Designing a minibinder against a Pseudomonas aeruginosa transglutaminase family protein

Target sequence: MDPRQACLDCLAQEPPALFEAALWIAAEHLPAYSPAHTLRELDELVRQIGASLDDRASASERAQGLLRRMSEQGFCEDDDFPLQPRSALLPLVLQRRQGQPLSLALVAMRVARPVHTSPFIHYS

Starting binder: SWLFLLEAYFGDDPEEVEKFVLYHYVAELKRLREEREEDDDDDDDDDDEELDEIIEILEEQLPDVDFSPFLA

Here is the predicted structure of the unmutated complex.
């Protein structure tokens, strides 16, 4: 699989697969890396955190809850200076449980992604 | 800082916030790569063309709402 083409394919989807596109970007910088590995790790996080999120709460309450759950799993901001690739390449951010705010936000949003990846909830 | 991005995600259009965040994420990756490759001849590096192409695609999709305050 050509990582560049795979990334562009993700961006061309409806809706675009934004997180997966970022994994393919990382694949060009990490020899022998496959996004499938990272997606499996994410499945575990989604099970641990996603079930505890209350989608009836306010936006602020949901954001604080998600951040708290991620922090309980060890995620925190990386304070490296100057900024290092390990704080920005999502597979490394997931492995280290540390990264820059943009990287952490991408992971958290993927973890909080609603059950649309499980389409049988609302389609009756 | 990332709390504010998450508040935007839940309080606005999730896909639009993700596009905004991904755009700035890729721009930051390009900046980091440029800093690390100052010693090399960049004219022959195809990676610059990839990130530029991705950035152009995301710029066309950027939301009308300015989420930049959430980056600070």

All structures and binding outcomes here were predicted by computer rather than measured.

1. Y25F was predicted to bind worse than the starting design. In the binder's second helix, Tyr25 had lain against target Ala88, Leu90 and Leu106 and hydrogen-bonded to the Ala88 backbone. Phenylalanine kept the nonpolar contacts and added target Ala22, but lacked the hydroxyl, suggesting that the hydrogen bond mattered.

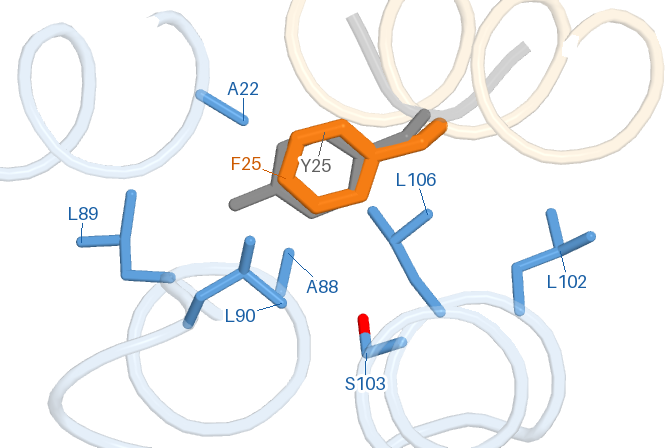
Y25F near target Ala88, Leu90 and Leu106, with the old side chain gray, the new one orange and target residues blue. These views use one predicted model apiece and draw its polar contacts as dashes; the text goes by what most predictions agree on, which may be fewer bonds.

2. L22N/Y25R/E28F also reduced predicted binding. Asn22 put a polar amide against target Leu18 and Leu106, while Arg25 kept the hydrogen bond to target Ala88 but lost the nonpolar contact with it. Phe28 reached target Leu83, Gln84 and Ala88. Placing polar groups among leucines may have outweighed that gain.

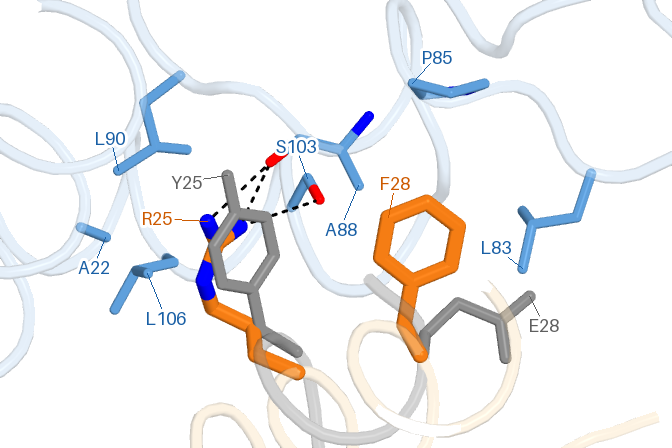
Y25R and E28F with target Leu83, Ala88, Leu90 and Leu106.

3. K19R was predicted to be neutral and was not kept. Both long, positively charged side chains rested against target Leu18, and arginine found no additional partner.

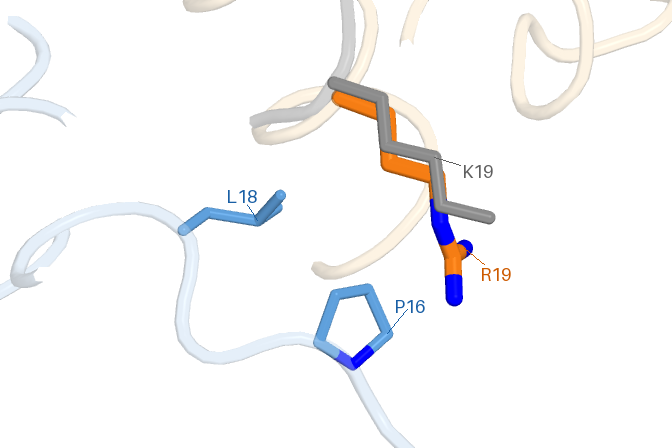
K19R beside target Pro16 and Leu18.

4. L3K/G11E/E53Q left predicted binding about unchanged and was set aside. In the first helix, Lys3 retained target Leu67 but lost Ala63 and Gln64, while Glu11 leaned on target Ala59. In the third, Gln53 gave up a salt bridge to target Arg4. New hydrogen bonds from binder Trp2 and Tyr9 may have offset the losses.

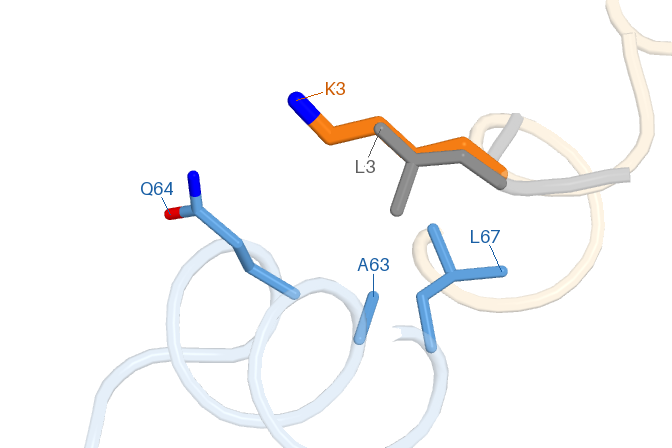
L3K with target Ala63, Gln64 and Leu67.

5. E50F increased predicted affinity and became the running best. In the third helix, Glu50 had touched target Arg4 but sat near the like charge of target Glu28. Phenylalanine removed that repulsion and spread across target Arg4, Cys7 and Leu8, and both effects probably helped. Binder Asp47 took over the salt bridge to target Arg4 from binder Glu53.

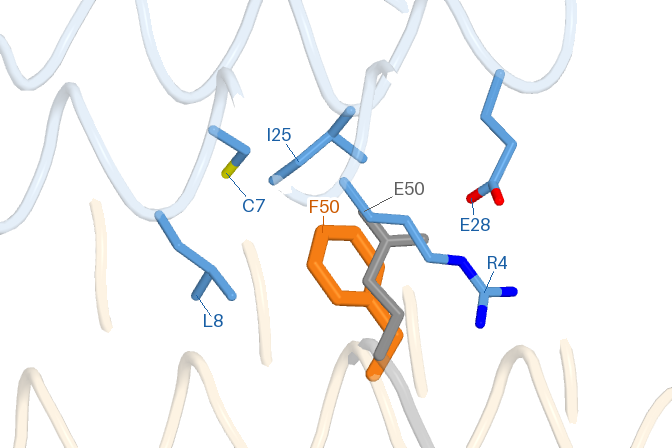
E50F among target Arg4, Cys7, Leu8 and Glu28.

6. E18W was predicted to bind worse than the running best. In the second helix, Glu18 had touched target Met109 and paired with target Arg113. Tryptophan kept Met109 and added target Leu18, Phe19, Leu106 and Arg110, but lost the salt bridge. The broader contact apparently did not repay the lost charge or the added bulk.

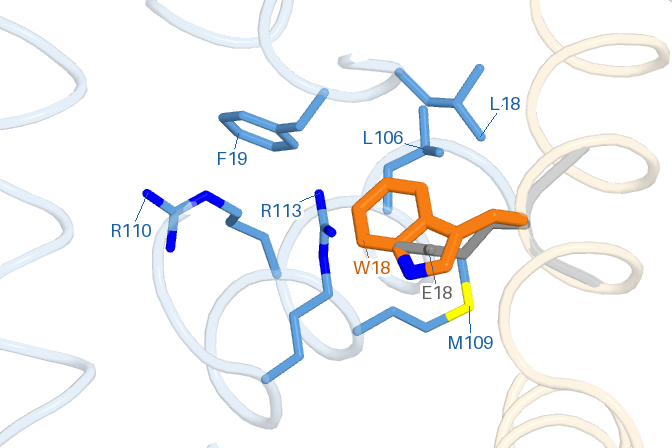
E18W with target Leu18, Phe19, Met109 and Arg113.

7. K19I/E35R/D47E improved predicted binding, and all three replacements were carried forward. Arg35, where glutamate had made no lasting contact, met target Pro82 and hydrogen-bonded to the Leu83 backbone. Glu47 exchanged the salt bridge with target Arg4 for a hydrogen bond to target His29, though it remained near target Glu28. Ile19 only grazed target Leu18. The new hydrogen bonds offered a plausible explanation, but no replacement was tested alone.

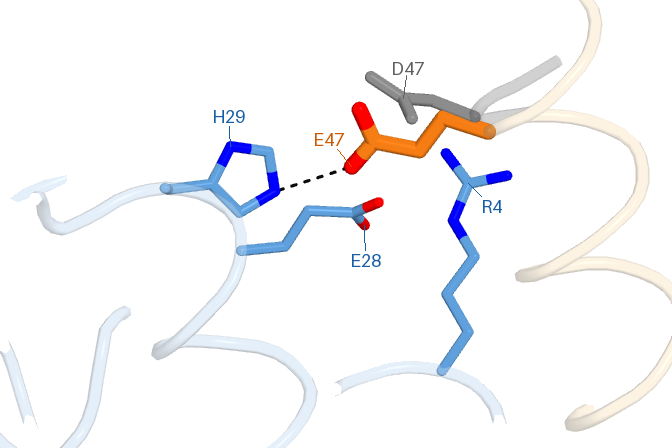
D47E with target Arg4, Glu28 and His29.

8. L29Y/L32I/R36E was predicted to be beneficial and became the running best. Along the second helix, Leu29 had merely brushed the target, whereas Tyr29 settled against target Ile25, Ala88 and Leu89 and hydrogen-bonded to His29. Ile32 preserved contacts with target Leu83, Gln84 and Pro85, and Glu36 engaged Pro85 more fully. Binder Arg33 also gained a hydrogen bond to target His29. Filling this patch probably helped, though the credit could not be divided.

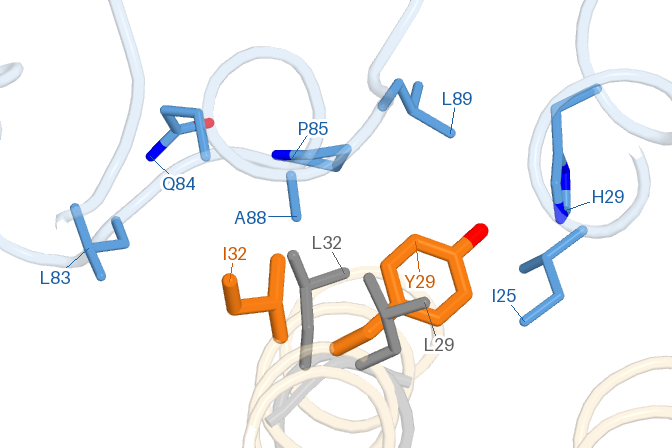
L29Y and L32I with target Ile25, His29, Leu83, Pro85 and Ala88.

9. With E18A/E28Q/E59R, predicted affinity decreased. Ala18 still touched target Met109, Gln28 drew closer to target Leu83 and Leu102, and position 59 stayed off the interface. The cost may have been indirect, since binder Tyr29, Ile32 and Arg33 lost interactions with target Ala88, Gln84 and His29, respectively.

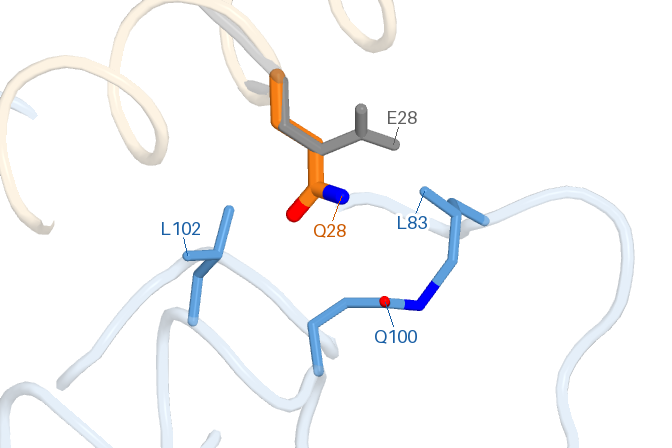
E28Q near target Leu83, Gln100 and Leu102.

10. I54V made little difference to predicted binding and was not adopted. The shorter third-helix side chain kept target Leu11 but no longer reached Cys7 or Ile25. Binder Leu51 picked up target Ile25, perhaps compensating.

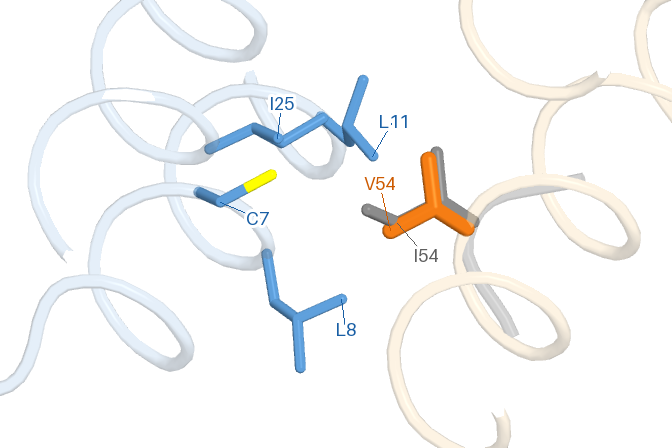
I54V with target Cys7, Leu11 and Ile25.

11. R33F/I57A/L71Y was predicted to be deleterious. Phe33 traded a hydrogen bond to target His29 for nonpolar contact with His29, Pro85 and Leu89. Ala57 lost target Leu11, and Tyr71, in the fourth helix, lost a faint contact with target Leu102. Either the missing hydrogen bond or the reduced cover on Leu11 could have been responsible.

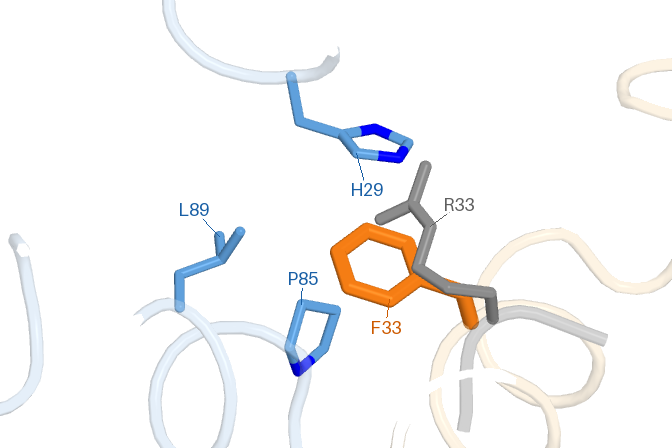
R33F against target His29, Pro85 and Leu89.

12. V26A reduced predicted binding. Val26 had only skimmed target Ile25, and alanine made no stable contact. However, binder Tyr25 also lost target Leu102, and binder Phe50 lost target Leu8. The valine may therefore have supported the placement of the second and third helices.

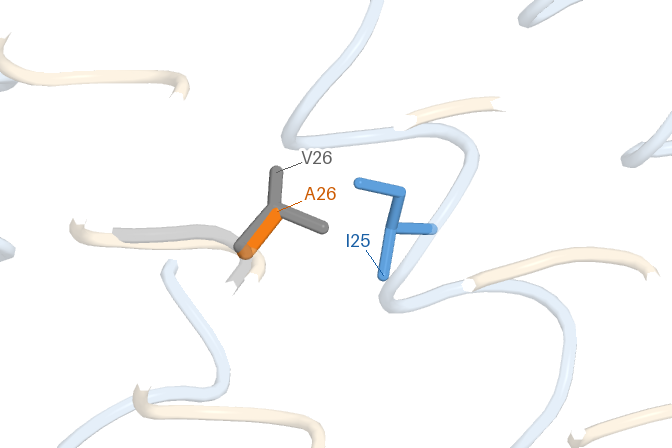
V26A near target Ile25.

13. Y9G/G11A/E15D was predicted to bind worse. Gly9 removed the aromatic ring that had covered target Met109, while Ala11 remained marginal to the interface. Asp15 gained a salt bridge to target Arg113. That pair apparently could not make up for the missing ring or for glycine's tendency to loosen a helix.

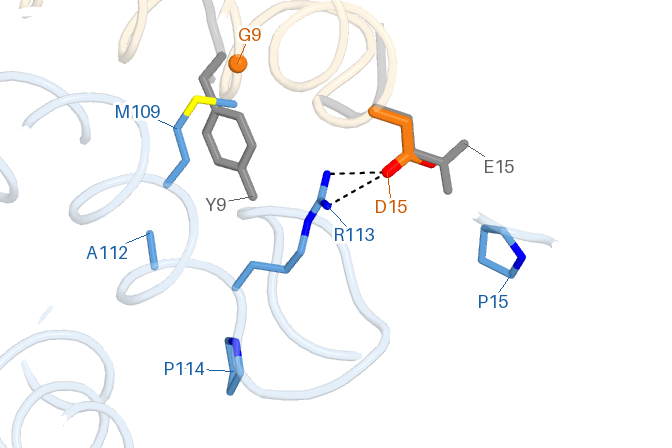
Y9G and E15D with target Met109 and Arg113.

14. Predicted affinity fell with L5I/E18M/D46Y. Ile5 kept target Ala105, and Met18 added target Leu18 to its contact with Met109. Tyr46 had a backbone hydrogen bond to target Arg4 where aspartate had formed a salt bridge. That lost charge pair may have contributed, as may the loss of binder Tyr29's hydrogen bond to target His29.

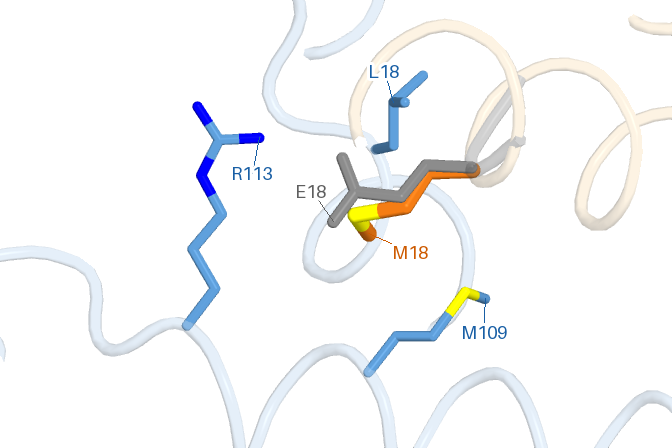
E18M with target Leu18, Met109 and Arg113.

15. E7D/L22Y/Y25F was predicted to be deleterious. The shorter Asp7 lost a hydrogen bond to target Ser60 and contact with Ala63. Tyr22 added target Leu11 and Ala22, hydrogen-bonding to the latter's backbone. Phe25 kept its nonpolar neighbors but again lacked the bond to target Ala88, consistent with the predicted cost of Y25F alone.

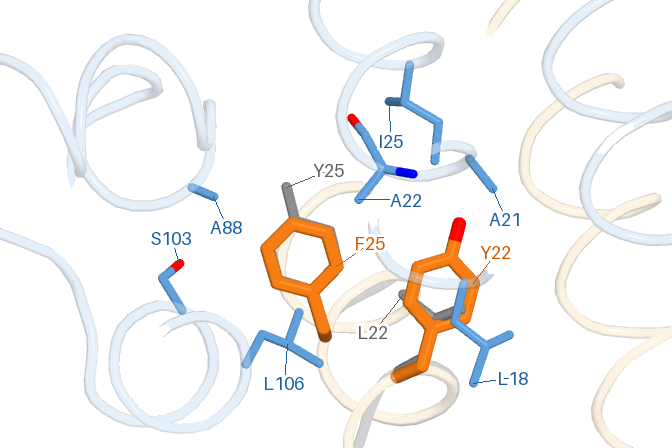
L22Y and Y25F with target Leu18, Ala22, Ala88 and Leu106.

16. L6P/V21I/Q61R decreased predicted affinity. Ile21 added target Leu102, and Arg61 formed a salt bridge to target Glu14 and hydrogen bonds to the nearby backbone. Pro6, however, lost all of leucine's contacts, with target Ala63, Leu66 and Ala108, and binder Trp2 and Leu3 lost contacts too. Proline lacks the amide hydrogen that helical bonding requires, so it probably distorted the first helix.

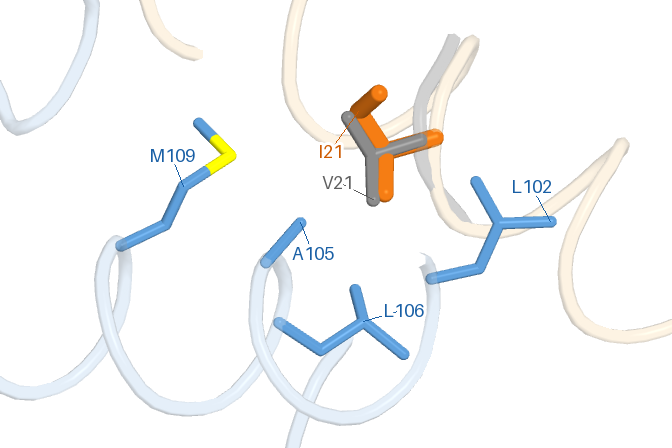
V21I with target Leu102, Leu106 and Met109.

The overall best was the design from trial 8, carrying K19I/L29Y/L32I/E35R/R36E/D47E/E50F. It was predicted to bind far better than the start, with a confidently modelled interface.

Final binder: SWLFLLEAYFGDDPEEVEIFVLYHYVAEYKRIREREEEDDDDDDDDEDEFLDEIIEILEEQLPDVDFSPFLA

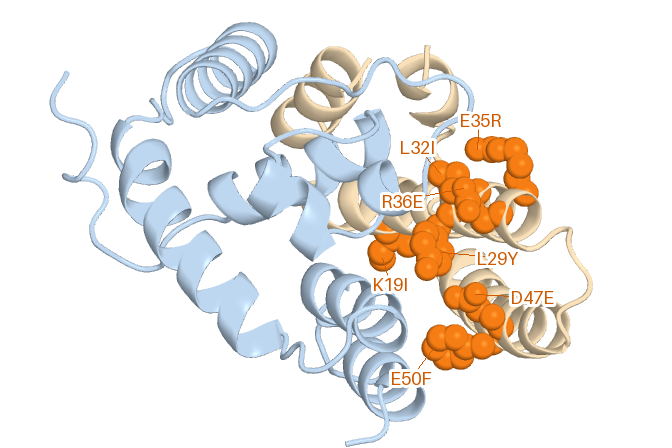
The final complex, with the target pale blue, the binder pale orange and side chains that differ from the start shown as orange spheres.

The predictions favored a largely hydrophobic interface across three binder helices. In the first, Trp2, Leu3, Leu6, Tyr9 and Phe10 covered the target surface around Ala63, Leu67, Ala108 and Met109, although no single replacement tested their individual importance. In the second, Val21 and Leu22 supplied aliphatic contact with target Leu106, and tyrosines at 25 and 29 combined ring contacts with hydrogen bonds to the target's Ala88 backbone and His29. Binder Ile32, Arg35 and Glu36 extended the interface along target Pro82 to Pro85. In the third, the predictions preferred phenylalanine to glutamate at 50, with aliphatic residues at 54 and 57 over target Leu11 and acids at 46 and 47 meeting target Arg4 and His29.

The predictions argued against removing the Tyr25 hydroxyl, shrinking Val26 to alanine or putting tryptophan in place of Glu18. Less directly, they disfavored proline or glycine at the first helix's contact positions, and polar replacements facing the target's leucines. Extra contacts did not reliably improve predicted binding when existing interactions were sacrificed.